A methionine flanked by lysines sits on a helix of the target, a ProQ/FinO domain-containing protein from Escherichia coli, offering a hydrophobic patch amid positive charge. The starting design, a 66-residue helical minibinder, covered this helix and reached across to a histidine on another. All structures and binding outcomes here were computed, and none was measured.

Target sequence: MLLPVKKKKKRRRFPRQPHWTHEFTHDCVEKVKSLFPHLRAEGGGFLPLKIGITNDFAAFLTEHPETELTLDEWSCAISCITTRQVYLQRTAVAGIPRYGLDGLPAGQVSECDALNARRWLAVREQQKLKMKTMQEQSASTEKTER

Starting binder: MDLDELAEFLKDFYNYEYYELYRALEAGDLETAERVMGYLFYDEEDEDYKEFFRQALEIIKKKKKQ

This is the structural model for those sequences.
Amino acid sequence: MLLPVKKKKKRRRFPRQPHWTHEFTHDCVEKVKSLFPHLRAEGGGFLPLKIGITNDFAAFLTEHPETELTLDEWSCAISCITTRQVYLQRTAVAGIPRYGLDGLPAGQVSECDALNARRWLAVREQQKLKMKTMQEQSASTEKTER
Amino acid sequence: MDLDELAEFLKDFYNYEYYELYRALEAGDLETAERVMGYLFYDEEDEDYKEFFRQALEIIKKKKKQ
Repeated sequence: MLLPVKKKKKRRRFPRQPHWTHEFTHDCVEKVKSLFPHLRAEGGGFLPLKIGITNDFAAFLTEHPETELTLDEWSCAISCITTRQVYLQRTAVAGIPRYGLDGLPAGQVSECDALNARRWLAVREQQKLKMKTMQEQSASTEKTER
Repeated sequence: MDLDELAEFLKDFYNYEYYELYRALEAGDLETAERVMGYLFYDEEDEDYKEFFRQALEIIKKKKKQ
């Protein structure tokens, strides 16, 4: 291998900040829900979000410095929201509208993004087979020890 | 399963929540591991994942008492 043809299908091991605990994340998500109720989807979770919406939020903070949600808190919330199964299911269909901070349509889910969402949903399903194997081995091992 | 098998299983997860748990298990921080595993259990909607997480939580709790 002369060139590092590293297609970057690396695992998404984006390092979480140490302070992004589950409690902190939950609070951040609730703040986003409160500030942007138009982004909430029927049936739970959020509508597909505009590409670049974090930059829009950063600009929003410049215009509204009194906002009780920091860019760090926003980033924490968005990372949680966009990786949930219900969100992945919504973005698994190309052509579905994305929505900006104002709640108006702003772009669409691309075929590439829909495929990526479907891949992660498939990974979750495949991991169930490994879960069942681990569960069965534990039960079997415990039984045979006697 | 044991904690080493659980950590190995979590190592390749995409999800940030599983990464926090993986780090806690790798460091031997069972207090954090129990807390994070509990939140993952309560937040999970898929029945198979939820049952697996329940079992993992029980294993962590048992280890803490040793």

Each step swapped binder residues in the running best, initially the starting design, and was compared with it.

## Step 1: positions 13, 16 and 40

With Phe13 to Val, Tyr16 to Glu and Leu40 to Val, predicted affinity rose. Loop residue 16 left the target's Phe14 for Pro15 and Arg16, forming a salt bridge and a backbone hydrogen bond with the arginine. The smaller Val13 and Val40 still met the target's Gln127 and His22, respectively. The new charge pair may have helped, though no swap was tested alone. This became the running best.

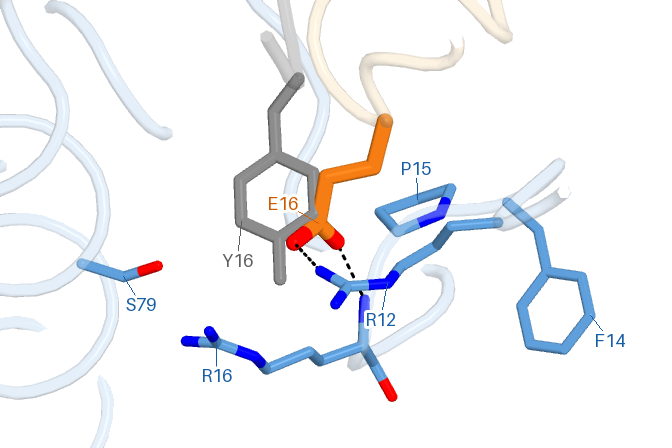
Tyr16 to Glu near the target's Phe14, Pro15 and Arg16, with the old side chain gray, the new one orange and target residues blue. Throughout, dashed lines are the polar contacts of just the one model drawn; the text counts only contacts that most of the models share.

## Step 2: positions 14, 21 and 49

Tyr14 to Met, Leu21 to Ile and Tyr49 to Phe were predicted to impair binding. On helix 4, Phe49 still lay against the target's Arg124, Lys128 and Met131 but lacked the hydroxyl to hydrogen-bond with Arg124's backbone, a possible cost. Met14 only grazed the target, and position 21 had no lasting contact before or after. The swaps were dropped.

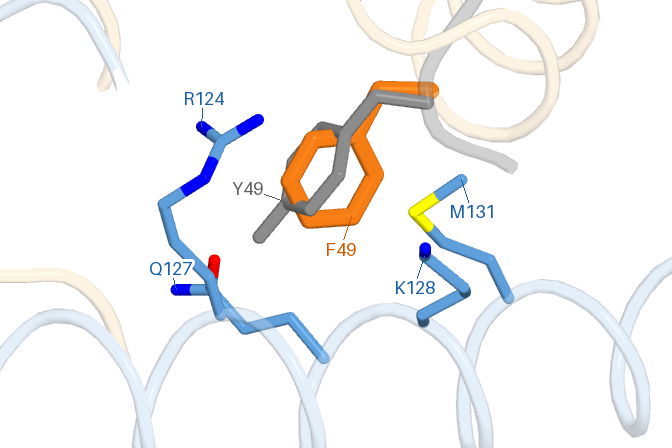
Tyr49 to Phe among the target's Arg124, Gln127, Lys128 and Met131.

## Step 3: positions 39 and 55

Predicted affinity fell sharply with Tyr39 to Arg and Gln55 to Ser. Tyr39, on helix 3, had rested against the target's His22, Glu23 and His26; arginine lost Glu23 despite its complementary charge. Ser55 seemed too short to keep the hydrogen bond to the target's Gln135. The binder shifted, and neither swap was kept.

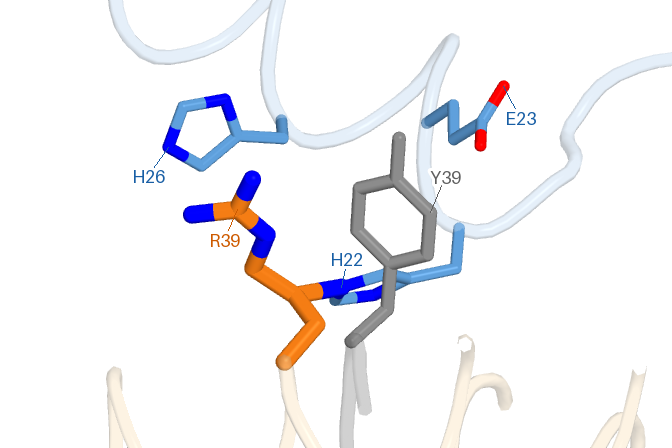
Tyr39 to Arg beside the target's His22, Glu23 and His26.

## Step 4: positions 6 and 52

Leu6 to Phe and Phe52 to Ala were predicted to destabilize the complex greatly. Phe52, on helix 4, had spanned the target's Met131, Met134 and Gln135, whereas alanine reached only Met131. Position 6 skimmed the target's Met134 either way, so lost hydrophobic cover at 52 seemed the likelier cause. The running best stayed.

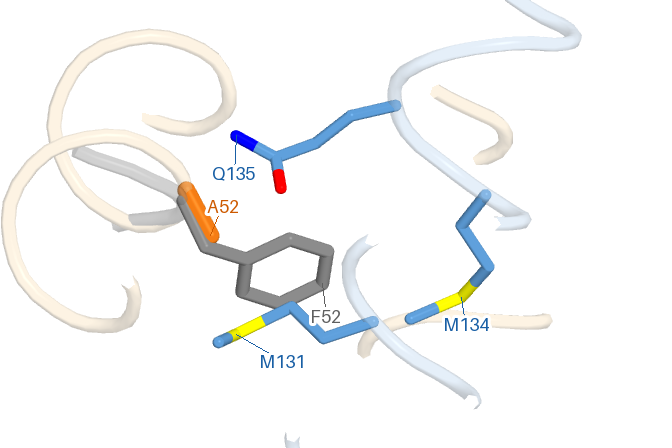
Phe52 to Ala by the target's Met131, Met134 and Gln135.

## Step 5: positions 12 and 45

After Asp12 to His and Glu45 to Leu, the design was predicted to bind far worse. Asp12 on helix 1 had paired with the target's Lys130, and Glu45 in a loop with its Arg84. Removing both acids plausibly weakened attraction to this basic surface, but the variant could not be placed reliably, leaving its contacts unknown. It was discarded.

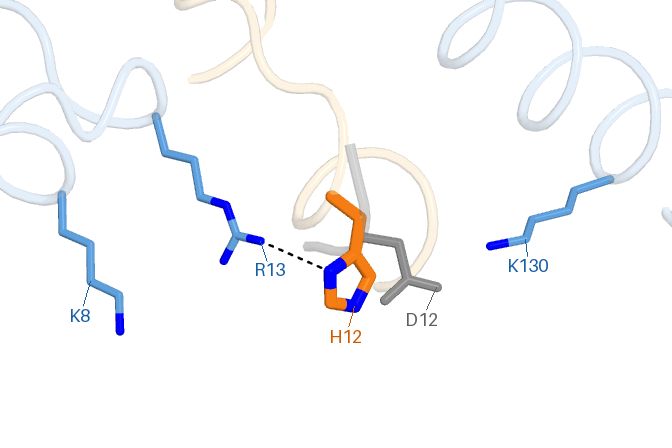
Asp12 to His near the target's Lys8, Arg13 and Lys130.

## Step 6: positions 44, 46 and 48

Glu44 to Asp, Asp46 to Val and Asp48 to Ser left predicted affinity much lower. In the loop before helix 4, Glu44 had formed a salt bridge with the target's Arg124, while Asp46 and nearby Asp48 both paired with its Lys128. Shortening one acid and removing the others probably undermined that network, although no trustworthy binding arrangement emerged. Nothing was carried forward.

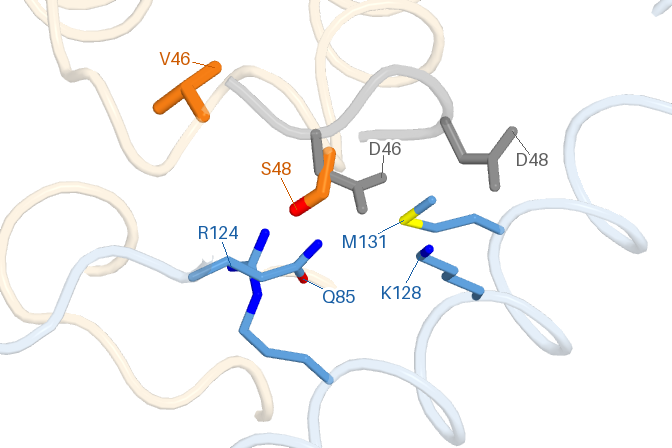
Asp46 to Val and Asp48 to Ser, overlaid on the earlier pose, with the target's Gln85, Arg124, Lys128 and Met131.

## Step 7: positions 11, 14 and 19

With Lys11 to Arg, Tyr14 to Met and Tyr19 to Ala, predicted affinity rose sharply. On helix 1, Tyr14 had made no lasting contact, but flexible, nonpolar Met14 settled against the target's Gln127 and Met131. Ala19 gave up the target's Arg13 and Phe14, Arg11 had no stable partner, and the binder's Asp12 lost its salt bridge.

Met14 had not found this site in step 2, so its fit probably depended on the accompanying swaps. This became the running best.

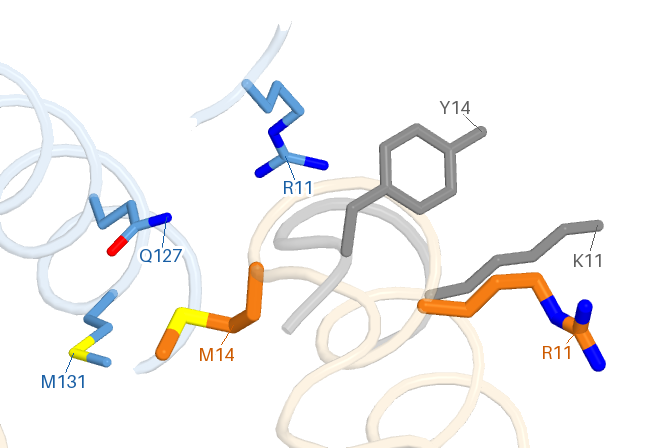
Tyr14 to Met and Lys11 to Arg, with the old binder overlaid on the new pose, near the target's Arg11, Gln127 and Met131.

## Step 8: positions 9 and 15

Phe9 to Asn and Asn15 to Gln were predicted to impair binding severely. Phe9, on helix 1, had covered the target's Lys130, Met131 and Met134; the small, polar asparagine retained only Met134 and likely suited this greasy patch poorly. Gln15 met the target's Arg11, but the binder's Met1 and Met14 lost contacts. Both swaps were dropped.

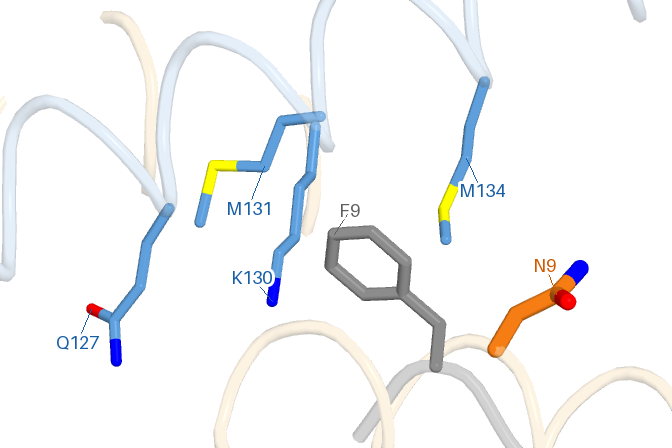
Phe9 to Asn facing the target's Gln127, Lys130, Met131 and Met134.

## Step 9: positions 8, 49 and 53

Predicted affinity was far lower with Glu8 to Asp, Tyr49 to Ile and Phe53 to Tyr. Ile49 kept the target's Lys128 and Met131 but lost the hydrogen bonds to Arg124 and Gln127, perhaps for want of both reach and a hydroxyl. Tyr53 loosened from the target's Met131, position 8 stayed out of contact, and the binder moved. The running best was unchanged.

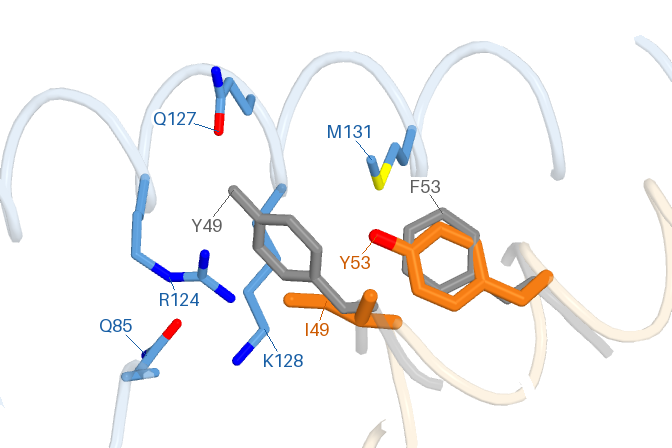
Tyr49 to Ile and Phe53 to Tyr near the target's Arg124, Gln127, Lys128 and Met131.

## Step 10: positions 20 and 40

Glu20 to Phe and Val40 to Asn were predicted to destabilize the complex substantially. Glu20, on helix 2, had touched the target's Thr21 and hydrogen-bonded to the His22 backbone. Phenylalanine, whose ring cannot replace that bond, did neither. On helix 3, polar Asn40 only brushed the histidine that valine had rested against. Both losses may have mattered, and the variant was set aside.

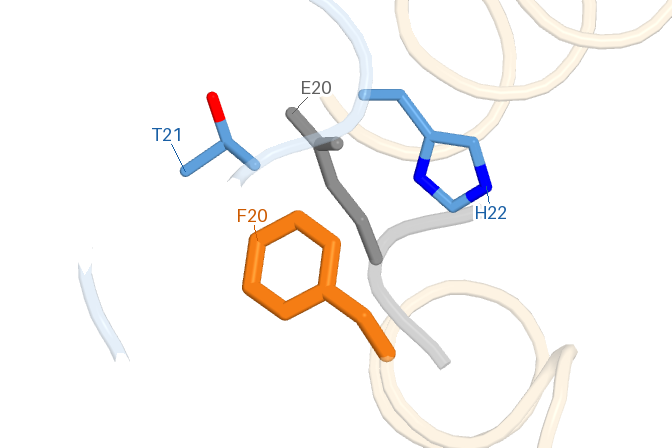
Glu20 to Phe beside the target's Thr21 and His22.

## Step 11: positions 13, 15 and 35

The design carrying Val13 to Leu, Asn15 to Arg and Arg35 to Lys was predicted to bind much worse. Leu13 touched the target's Gln127 but lost valine's backbone hydrogen bond to it and the contact with Lys130. The binder's Met14 also disengaged, suggesting that helix 1 had been unseated. Arg15 met the target's Trp120, and Lys35 preserved the salt bridge to its Glu23. None was retained.

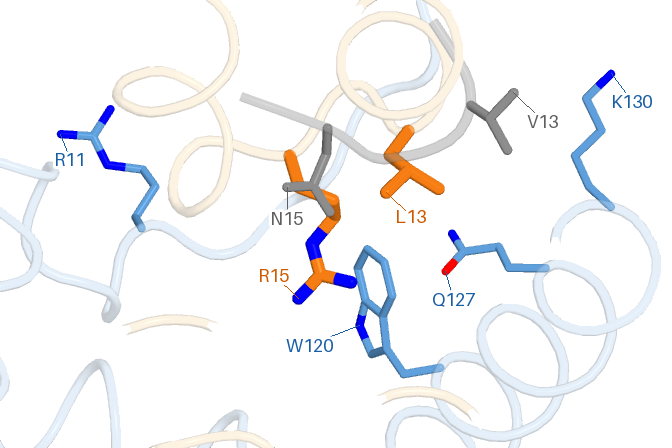
Val13 to Leu and Asn15 to Arg near the target's Arg11, Trp120, Gln127 and Lys130.

## Step 12: positions 9, 15 and 49

Phe9 to Ile, Asn15 to Tyr and Tyr49 to Glu sent predicted affinity steeply down. Glu49 formed salt bridges with the target's Arg124 and Lys128, but left Met131 and approached the like-charged Glu125. Ile9 lost the target's Met134, Tyr15 reached its Arg13, Thr83 and Trp120, and the binder shifted. New charge pairs apparently could not make up for the lost aromatic contacts. The running best stood.

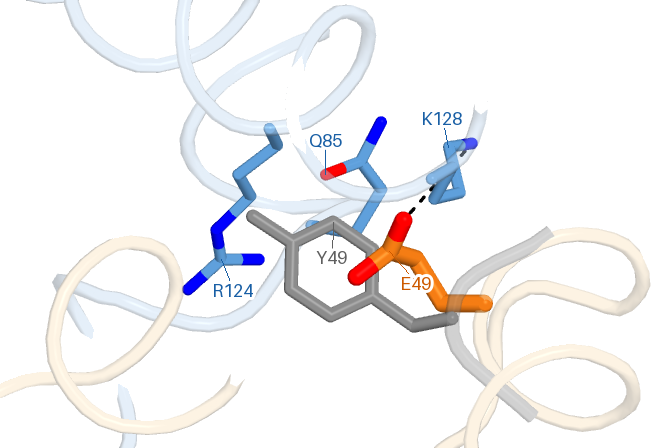
Tyr49 to Glu, with the old binder overlaid on the new pose, near the target's Gln85, Arg124 and Lys128.

## Step 13: positions 14, 39 and 49

Met14 to Tyr, Tyr39 to Phe and Tyr49 to Asp were predicted to impair binding greatly. In a shifted pose, Tyr14 met the target's Arg124 and Asp49 its Gln85 and Lys128, both abandoning Met131. Phe39 lost the target's His22 and the hydrogen bond to Glu23. Either side of the interface could have been responsible. The variant was dropped.

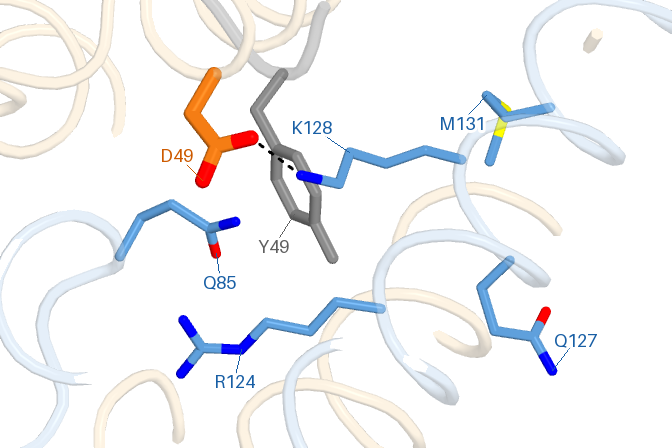
Tyr49 to Asp among the target's Gln85, Arg124, Gln127, Lys128 and Met131.

## Step 14: positions 48 and 49

With Asp48 to Glu and Tyr49 to Trp, predicted affinity fell. Glu48 kept the salt bridges to the target's Lys128 and Lys132. Trp49 still covered the target's Lys128 and Met131 but lost the hydrogen bonds to Arg124 and Gln127. The binder's Met14 and Phe53 came off that methionine, perhaps displaced by the larger ring. Neither swap was kept.

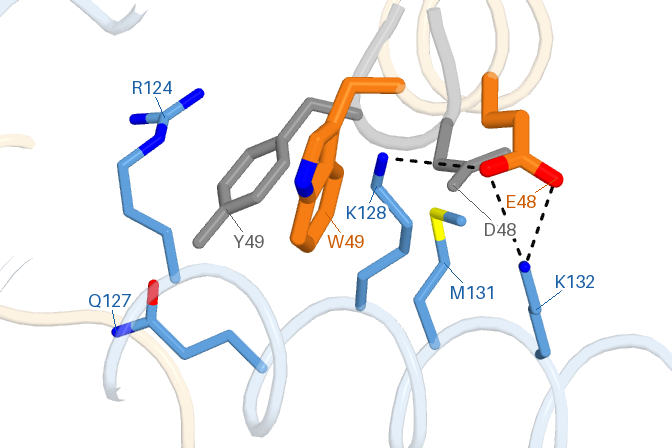
Tyr49 to Trp and Asp48 to Glu by the target's Arg124, Lys128, Met131 and Lys132.

## Step 15: positions 5 and 45

Glu5 to Gln and Glu45 to Asp were predicted to improve binding. The shorter Asp45 kept the hydrogen bond to the backbone of the target's Val86 and added one to that of Gln85, while the binder's Glu44 gained a salt bridge to the target's Arg84. Position 5 still only grazed the target's Met134. A snugger loop may explain the gain, despite the binder's Tyr49 losing its bond to the target's Arg124. This became the running best.

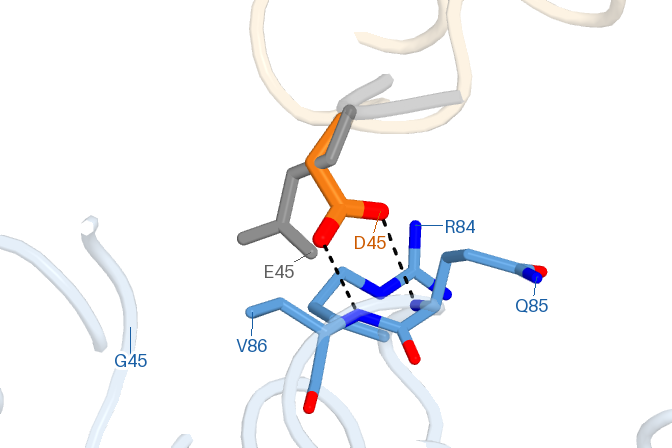
Glu45 to Asp beside the target's Arg84, Gln85 and Val86.

## Step 16: positions 13, 16 and 49

Predicted affinity dropped heavily after Val13 to Asp, Glu16 to Tyr and Tyr49 to Leu. Asp13 lost the target's Lys130 and the backbone hydrogen bond to Gln127. Tyr16 met the target's Arg13, whereas glutamate had by then only skimmed Arg16. Leu49 held the target's Lys128 and Met131 but missed Arg124 and Gln127, suggesting that hydrophobicity alone was insufficient there. The swaps were discarded.

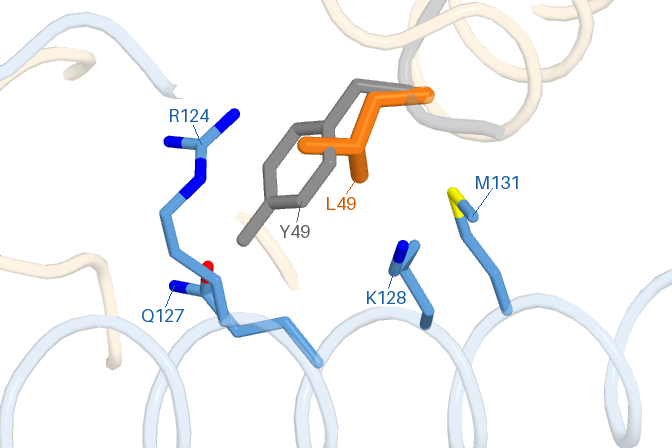
Tyr49 to Leu facing the target's Arg124, Gln127, Lys128 and Met131.

## Step 17: positions 39 and 49

Tyr39 to Phe and Tyr49 to Asp were predicted to destabilize the complex strongly. Phe39 stayed against the target's His22, Glu23 and His26 but could not hydrogen-bond to the glutamate. Asp49 retained only the target's Met131. Unlike in step 13, the binder kept Met14, so the tyrosine swaps sufficed for a large predicted loss, though their shares remained unknown. The running best stayed.

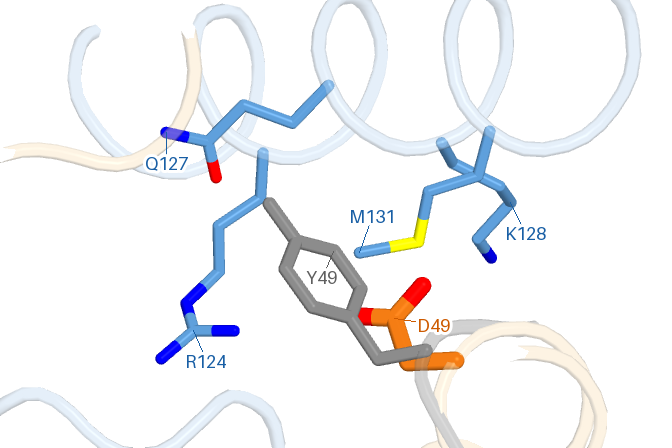
Tyr49 to Asp near the target's Arg124, Gln127, Lys128 and Met131.

## The resulting design

The best design came from step 15 and carried the swaps of steps 1, 7 and 15. It was predicted to bind far better than the start, with a confidently modelled interface.

Final binder: MDLDQLAEFLRDVMNEEYAELYRALEAGDLETAERVMGYVFYDEDDEDYKEFFRQALEIIKKKKKQ

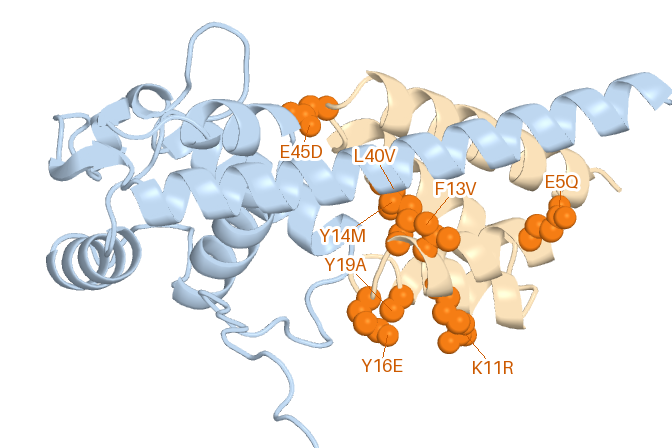
The final complex, with the target pale blue, the binder pale orange and side chains that differ from the start as orange spheres.

## What the target wants

Because swaps came in groups, each positional preference remained an inference. The predictions favored hydrophobic cover around the target's Met131 and Met134, supplied by the binder's Phe9, Met14 and Phe52, with a compact Val13 alongside. At binder position 49 they favored tyrosine, offering both a ring and a hydroxyl. Every design replacing it was predicted to bind worse, those with other aromatics less severely.

Around the target's His22, Glu23 and His26, the predictions favored the binder's hydrogen-bonding Glu20 and Tyr39 and nonpolar Val40. They also favored acids at binder positions 44, 46 and 48, facing the target's Arg84, Arg124, Lys128 and Lys132, and a short Asp45 against the backbone of its Gln85 and Val86.

The predictions disfavored shrinking the aromatics over the methionines, trading them for polar or charged residues, and stripping acids from the loop before helix 4.